# Minibinder design against a winged helix-turn-helix regulator

The target was a winged helix-turn-helix transcriptional regulator from Pseudomonadota.

Target sequence: MSDSKICEYLDDIRTINVFDQQCAGHMLINHIADKWTLLVIFSLCQGVKRHSQIMAQIQGISPKMLTQTLRKLEAAGLVSREAFAEVPPRVEYRLTEIGESLASPLASLCSWAEDNYSTIKAMWDSHVPAENVA

Starting binder: SKKMTAEEIVKRIEKIYGKKDRELTEKIARKAAKRMSDEELDELFDYLEKAVEEGRPPSYGTGLMTLLQAAQGIPFVLANN

Predicted structure:
């Protein structure tokens, strides 16, 4: 068996249907398929960070969106939040053990994206819609 | 020349984590070997290996993602910096 964790996962989830919105597999994919969710996970792969450090790495994210994304990830058990009783209070975020377990499949996805981006971008650029002149 | 090879990077990763997803490790190691100086690689592995000695290494997945990000030129940022 080349990867015993894959076999255990398949045995545990054989009733999971990713196309069924009530299924745990669909709900899990929904938590991690969002752009901001993935970028926050990528940022925290480096280690513990404060809110401002995460926001500085993720171009285009608003403070409100980052806060919402972190709350979603914390509720999903993928991110841990720790507040230190200082003045002013210091809050730090890190991946949980389960959150860290996503890092290798995500590294594979990032590597695939890098390998294929120039090909896909050429196709995207050839289909850029005309600007709407009204 | 004496530049660190992808095979040497794979061996260093496997020494820290054991064999995991060998194919993924090799793919990212090739990117790192092509793009990173030996100094950059040694600094990264010194960090990872010290974390092992202290009993709190990053996981295989986070260690590998950190290597990929370094190969992409992404700055390394921690809360204590």
């Amino acid at each position: 068996m080349s990867d015993s964790k894959i076999c255990e996962y398949l045995d545990d989830i054989r009733t999971i249907n990713v196309f069924d919105q009530q299924c745990a597999g669909h709900m899990l994919i929904n938590h991690i398929a969002d752009k901001w969710t993935l970028l926050v996970i990528f940022s925290l792969c480096q280690g513990v960070k404060r809110h401002s450090q995460i926001m500085a790495q993720i171009q285009g994210i608003s403070p409100k969106m980052l806060t919402q994304t972190l709350r979603k990830l914390e509720a999903a058990g993928l991110v841990s939040r720790e507040a230190f009783a200082e003045v002013p209070p210091r809050v730090e975020y890190r991946l949980t053990e389960i959150g860290e377990s996503l890092a290798s499949p995500l590294a594979s996805l990032c590597s695939w994206a890098e390998d294929n981006y120039s090909t896909i971008k050429a196709m995207w650029d050839s289909h850029v819609p005309a600007e709407n002149v009204a | 020349s004496k530049k660190m090879t992808a095979e040497e990077i794979v061996k260093r990763i496997e020494k820290i984590y054991g064999k995991k997803d060998r194919e993924l490790t090799e793919k990212i190691a090739r990117k790192a070997a092509k793009r990173m100086s030996d100094e950059e690689l040694d600094e990264l592995f010194d960090y990872l290996e010290k974390a092992v000695e202290e009993g709190r290494p990053p996981s295989y997945g986070t260690g590998l993602m950190t290597l990929l990000q370094a190969a992409q030129g992404i700055p390394f940022v921690l809360a204590n910096n």

All structures and binding effects described here were computed, and none was measured.

## Step 1: R56Y

The binder's loop residue Arg56, which had no stable contact with the target, became tyrosine. The variant was expected to be a stronger binder and became the baseline. Tyr56 made no lasting contact either, so the contacts did not explain the gain.

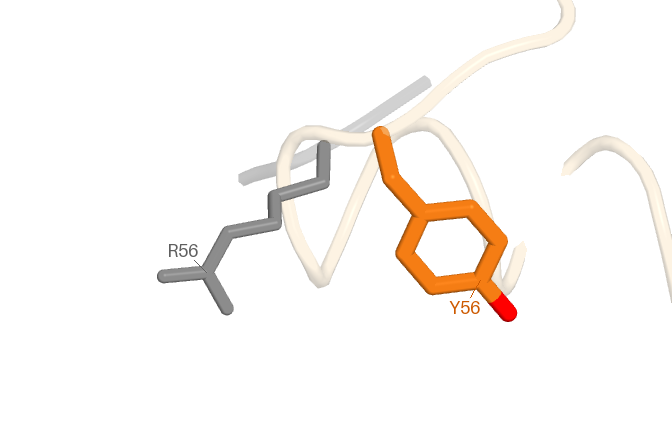
R56Y, with the old side chain gray and the new one orange; target residues, blue in other close-ups, were too distant to draw. Throughout, dashed lines are the polar contacts of just the one model drawn; a bond that most other predictions lack is treated as absent in the text.

## Step 2: T62L and L68F

In binder helix 4, Thr62 lay against the target's Cys45, Glu100 and Ala103, and Leu68 against Cys110. With both enlarged, a far weaker binder was expected. Leu62 kept the same partners and Phe68 added Ser111 and Glu114, but the binder's Tyr47 and Thr66 lost hydrogen bonds to the target backbone. The extra bulk may have displaced the helix.

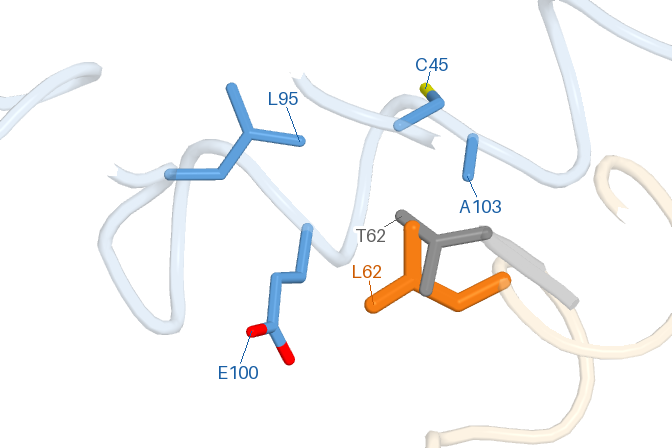
T62L beside the target's Cys45, Leu95, Glu100 and Ala103.

## Step 3: K27Y and L78F

Lys27, in binder helix 2, grazed the target's Ser111 and Asp115. Loop residue Leu78 rested on Gly47, with a backbone hydrogen bond to Gln53. The doubly aromatic variant was expected to bind much more weakly. Tyr27 hydrogen-bonded to Ser111 and Asp115, and Phe78 shifted onto Gln46, but the binder's Met65 and Leu68 left Cys110. The new contacts apparently came at the expense of helix 4 packing.

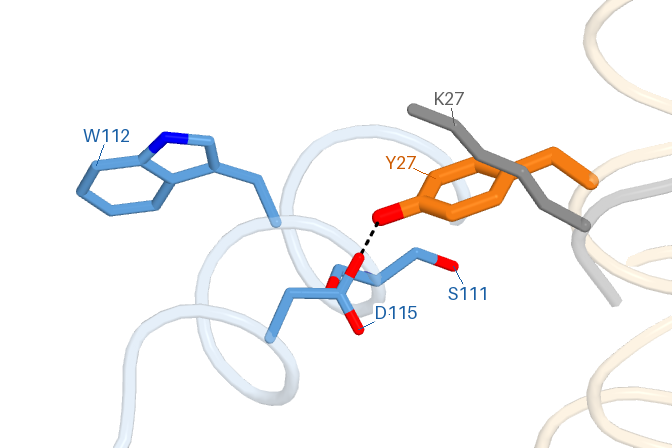
K27Y with the target's Ser111, Trp112 and Asp115.

## Step 4: A79L

Near the binder's C-terminus, Ala79 touched the target's Val48, Lys49 and Glu92, and its backbone hydrogen-bonded to Val48, Arg50 and Gln53. Leucine here was expected to make a weaker binder. It added packing on Arg50 but lost those hydrogen bonds, probably a poor exchange in this baseline.

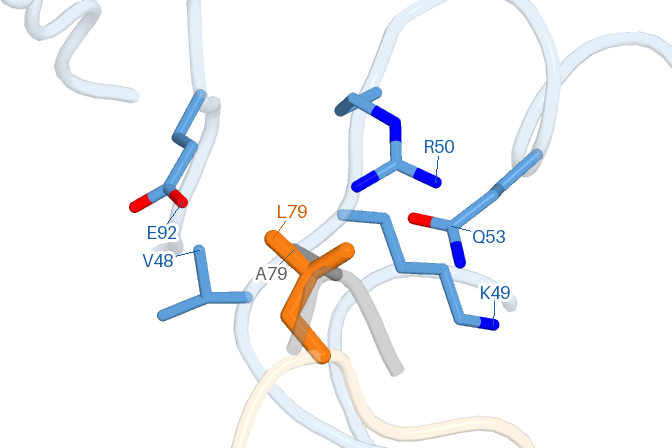
A79L among the target's Val48, Lys49, Arg50, Gln53 and Glu92.

## Step 5: Q72R and N80Q

Gln72, in binder helix 4, only brushed the target's Glu114, as loop residue Asn80 did Arg90 and Glu92. Changing both gave what was expected to be a far weaker binder. The model could not place it reliably, leaving no contacts to interpret.

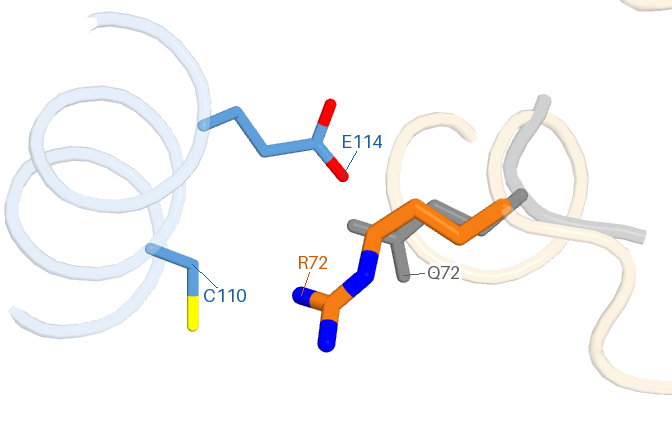
Q72R near the target's Cys110 and Glu114.

## Step 6: I28L and A79F

Ile28, in binder helix 2, lightly touched the target's Ala107, while Ala79 held the backbone bonds around Val48. Predicted binding fell sharply with this pair. Leu28 stayed peripheral, Phe79 only skimmed Val48, and helix 4 lost packing on Ala103 and Cys110. The ring may have been too large for its site, although neither change was tested alone.

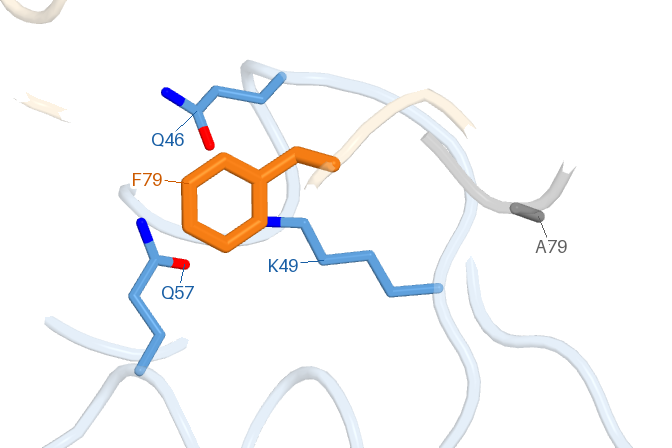
A79F, with the old binder overlaid on the new pose, near the target's Gln46, Lys49 and Gln57.

## Step 7: K27R and A79K

The binder's Lys27, at the fringe of the target's Ser111 and Asp115, became arginine, and Ala79, bonded to Val48, became lysine. A weaker binder was expected. Arg27 hydrogen-bonded to Ser108, but Lys79 found no stable partner and the preceding tail residues lost contacts with Gln46 and Gln57. The target's nearby Lys49 and Arg50 may have repelled the added charge.

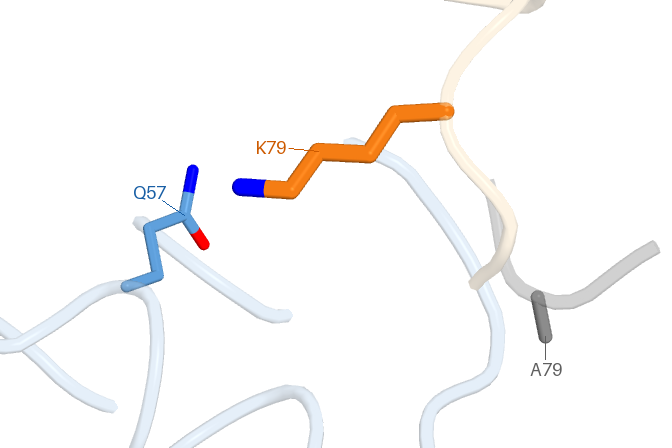
A79K, with the old binder overlaid on the new pose, near the target's Gln57.

## Step 8: Q69L

Gln69, in binder helix 4, hydrogen-bonded to the target's Gln46 and the backbone of Phe42. The leucine variant was expected to be a much weaker binder. No trustworthy pose emerged, perhaps because a branched, nonpolar side chain could neither replace those bonds nor fit the space.

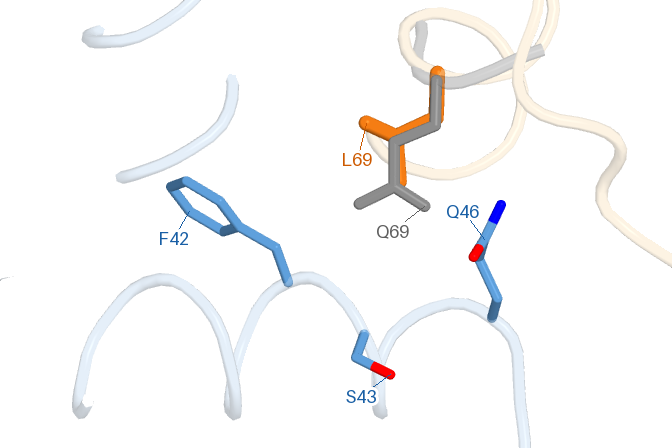
Q69L beside the target's Phe42, Ser43 and Gln46.

## Step 9: P58T

The binder's loop residue Pro58 made only glancing contact with the target's Cys45, Gln46 and Glu100. Threonine was expected to give a stronger binder, and this became the baseline. The Thr58 backbone hydrogen-bonded to Glu100, plausibly through the amide hydrogen that proline lacks. The binder's Tyr56 also settled onto Gly47 and Val48 and bonded to the Leu44 backbone, suggesting that the whole loop sat better.

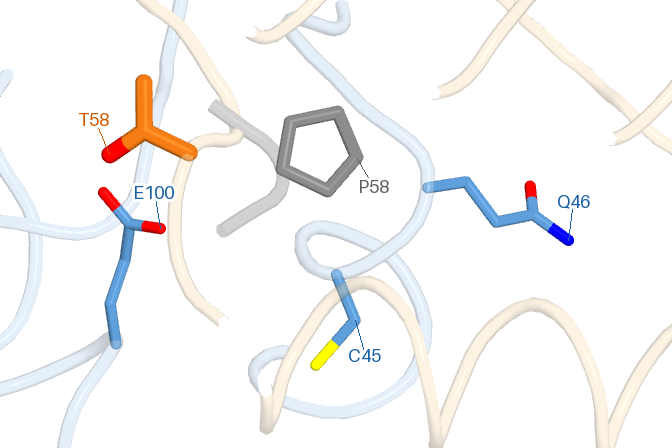
P58T with the target's Cys45, Gln46 and Glu100.

## Step 10: P57I

The neighboring Pro57, which rested on the target's Gly47, became isoleucine. This design was expected to bind more weakly. Ile57 only grazed Glu100, and the binder's Tyr56 lost contacts with Leu44, Gly47 and Arg94. The rigid proline had probably held the tyrosine in position.

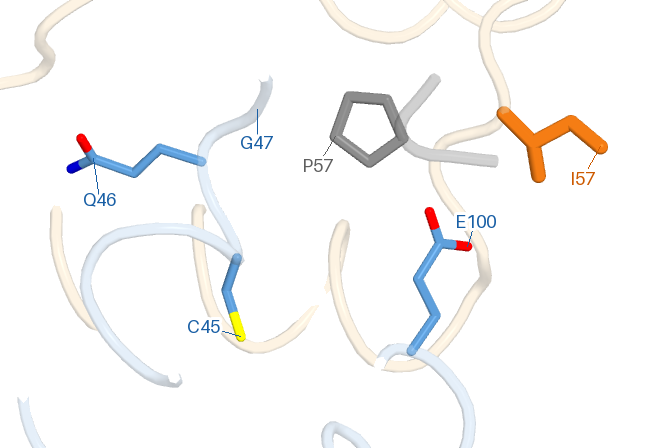
P57I near the target's Cys45, Gln46, Gly47 and Glu100.

## Step 11: Q69R

Arginine replaced the binder's Gln69, the hydrogen-bond partner of the target's Phe42 and Gln46. The expectation was a far weaker binder. Arg69 lay against Phe42 but made neither bond, and the tail lost backbone bonds to Gln46 and Gln53. A long, charged side chain seemed a poor match for this site.

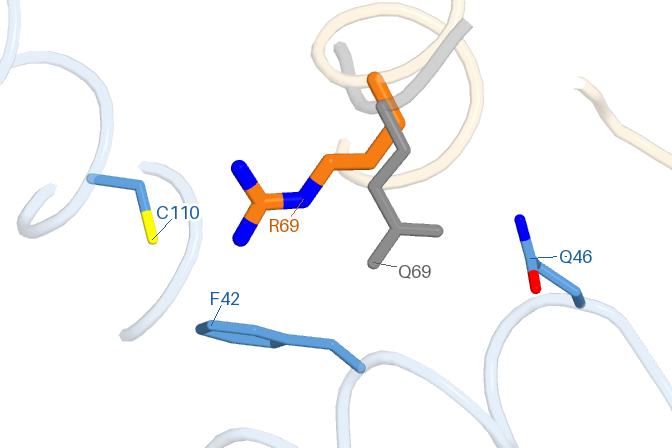
Q69R with the target's Phe42, Gln46 and Cys110.

## Step 12: Y56R and Q69M

The binder's Tyr56 now bonded to the backbones of the target's Leu44 and Leu95 and lay against Gly47, Val48, Arg94, Leu95 and Glu100. It reverted to arginine, while Gln69, bonded to Phe42 and Gln46, became methionine. The result was expected to be a weaker binder. Arg56 held no contact, the binder's Thr58 and Ser59 lost backbone bonds to Glu100, and Met69 packed on Phe42 and Gln46 without hydrogen bonding. A loosened loop likely contributed.

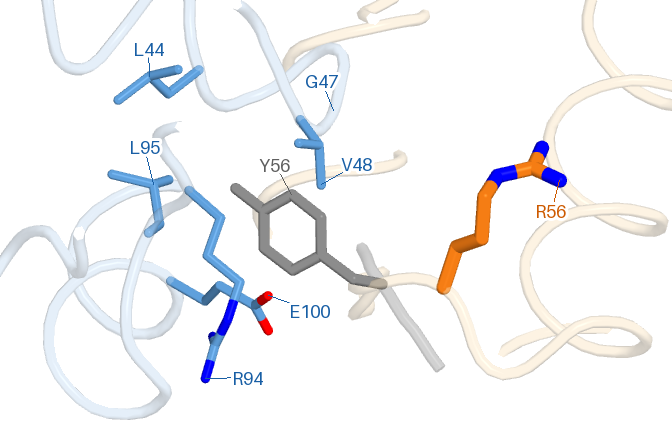
Y56R near the target's Leu44, Gly47, Val48, Arg94, Leu95 and Glu100.

## Step 13: T62S and Q69M

The binder's Thr62 touched the target's Cys45 and Glu100 and hydrogen-bonded to the latter, while Gln69 bonded to Phe42 and Gln46. Serine and methionine together were expected to weaken binding. Ser62 kept its bond to Glu100 but stopped packing there, Met69 again only packed, and the binder's Tyr56 lost both bonds to the target backbone. Threonine's methyl group may have helped seat the loop.

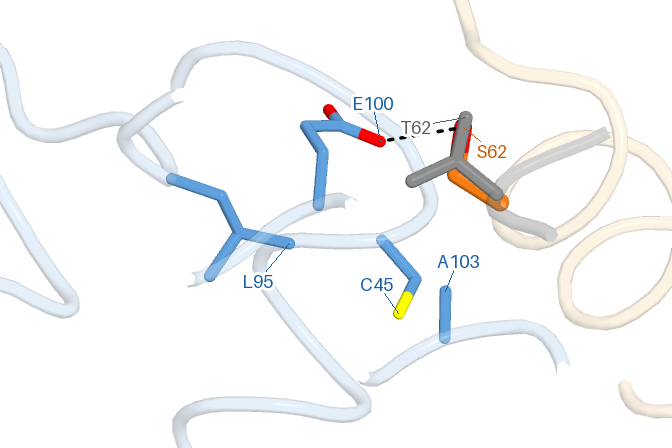
T62S beside the target's Cys45, Leu95, Glu100 and Ala103.

## Step 14: K31R and N80L

Lys31, in binder helix 2, formed salt bridges with the target's Glu114 and Asp115, and Asn80 brushed Arg50. Replacing both produced an expected weaker binder. Arg31 preserved the bridges, but Leu80 had no stable partner and the binder's Val77 lost contacts with Gln46 and Gln53. A disturbed tail was one possible cause.

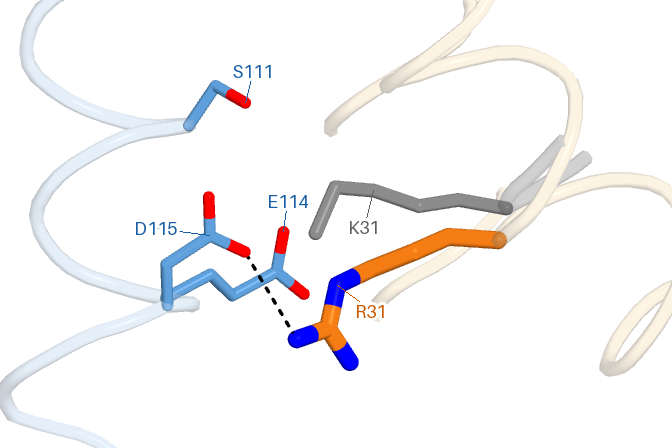
K31R with the target's Ser111, Glu114 and Asp115.

## Step 15: A79K

The binder's Ala79 touched the target's Val48 and Lys49, with backbone bonds to Val48 and Gln53. With lysine introduced alone, binding was expected to stay about the same, and the baseline was kept. Lys79 made no lasting contact and the tail lost bonds to Gln46 and Gln57. The contacts did not explain this tolerance, though the improved loop may have reduced reliance on the tail.

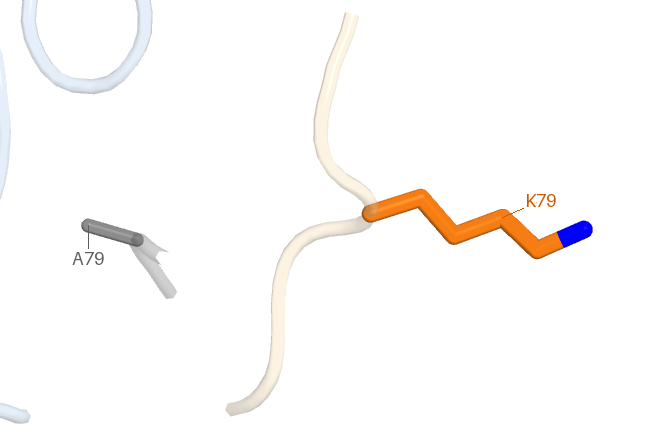
A79K, with the old binder overlaid on the new pose and no target residue near enough to draw.

## Step 16: F76L and A79L

In the binder's tail, Phe76 lay against the target's Gln46, and Ala79 against Val48 and Lys49. The double leucine variant was expected to be a stronger binder and became the baseline. Leu76 stayed on Gln46, while Leu79 covered Val48, Lys49, Arg50 and Glu92, with a backbone bond to Arg50. Since A79L had fared worse in step 4, the gain may have depended on the smaller residue 76, the earlier P58T, or both.

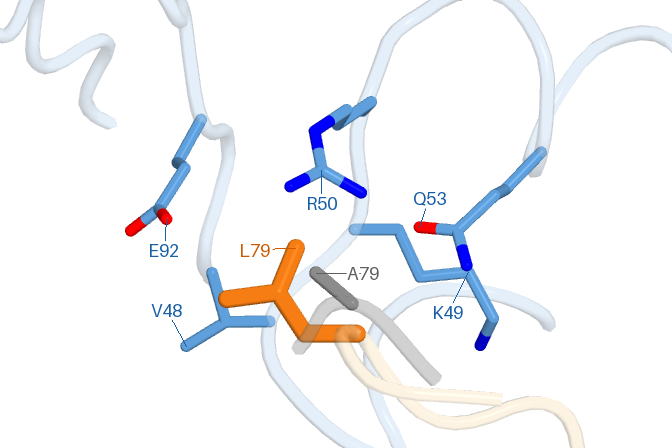
A79L among the target's Val48, Lys49, Arg50, Gln53 and Glu92.

## Step 17: P57I and L68F

The binder's Pro57 rested on the target's Gln46 and Gly47, and Leu68 on Cys110 and Ser111. Changing both was expected to yield a weaker binder. Phe68 reached Glu114, but Ile57 left Gly47 and the binder's Tyr56 lost Leu44, Gly47 and Val48. The resemblance to step 10 pointed to the missing proline.

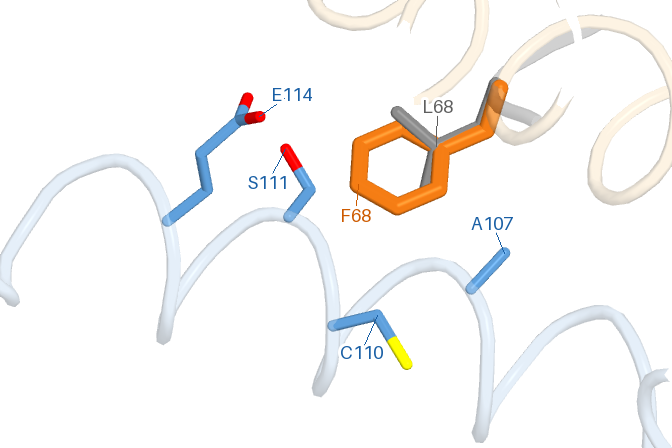
L68F beside the target's Ala107, Cys110, Ser111 and Glu114.

## Step 18: Y47F

Tyr47, in binder helix 3, hydrogen-bonded to the backbone of the target's Gln46. Without its hydroxyl, the design was expected to be a weaker binder. Phe47 only skimmed Gln46, so the bond had probably been this residue's main contribution.

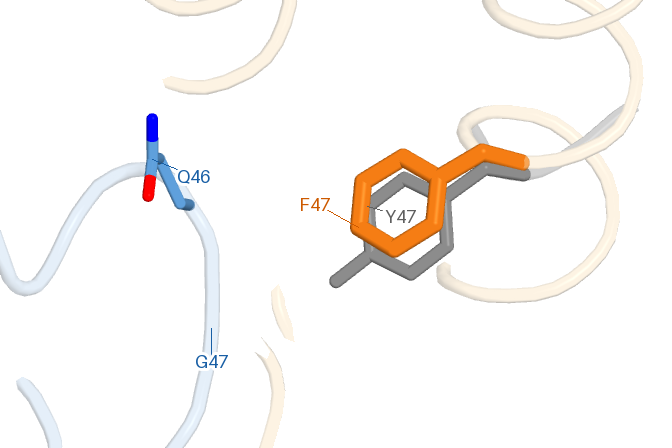
Y47F near the target's Gln46 and Gly47.

## Step 19: L68F and Q69M

The binder's Leu68 touched the target's Cys110 and Ser111, and Gln69 bonded to Phe42 and Gln46. The double variant was expected to bind about as well as the baseline, which was retained. Phe68 extended to Glu114, Met69 packed on Phe42 and Gln46, and the binder's Gln72 gained a hydrogen bond to Glu114. These contacts may have offset the lost bonds, with flexible methionine fitting where leucine and arginine had not.

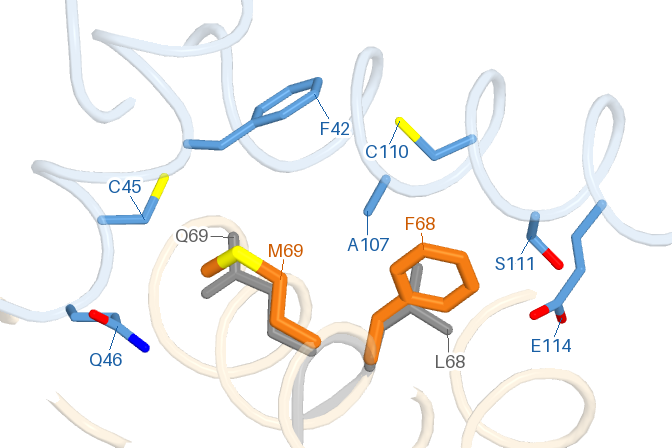
L68F and Q69M with the target's Phe42, Cys45, Gln46, Ala107, Cys110, Ser111 and Glu114.

## Final design

The best design came from step 16 and carried R56Y, P58T, F76L and A79L. It was expected to be a far stronger binder than the starting sequence, and its interface was modelled with confidence.

Final binder: SKKMTAEEIVKRIEKIYGKKDRELTEKIARKAAKRMSDEELDELFDYLEKAVEEGYPTSYGTGLMTLLQAAQGIPLVLLNN

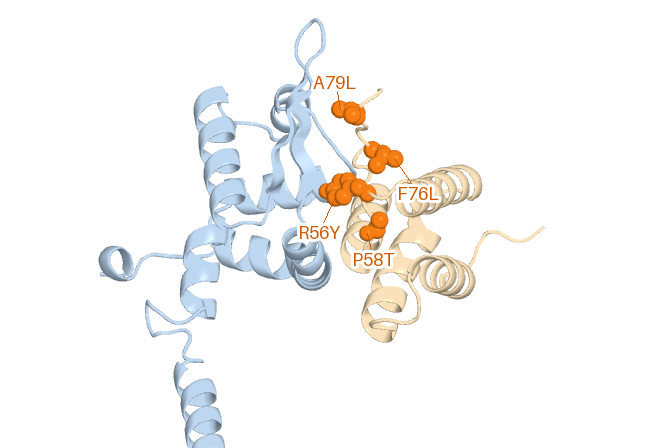
The final complex, with the target pale blue, the binder pale orange and the side chains that differ from the start as orange spheres.

## What the target wants from a binder

The predictions favored a helix 4 with small, polar Thr62 beside the target's Glu100, and hydrophobic Met65 and Leu68 around Cys110. The target's Phe42, Cys45 and Gln46 took hydrogen bonds from the binder's Gln69, Thr66 and Tyr47. Methionine at 69 broke even only alongside Phe68.

In the preceding loop, the favored arrangement was tyrosine at 56, proline at 57 and a free backbone amide at 58 facing the target's Glu100. The binder's Lys27, Lys31 and Arg35 supplied positive charge opposite the target's Glu114 and Asp115. In the tail, backbone bonds to the target's Gln46, Arg50 and Gln53 went with leucines at 76 and 79, which were favored as a pair.

The predictions argued against leucine or arginine at binder position 69, losing Pro57 or the Tyr47 hydroxyl, and reverting Tyr56. Designs that resized Thr62 or put aromatic rings at 27, 78 or 79 also fared worse, although each of those changes came with another.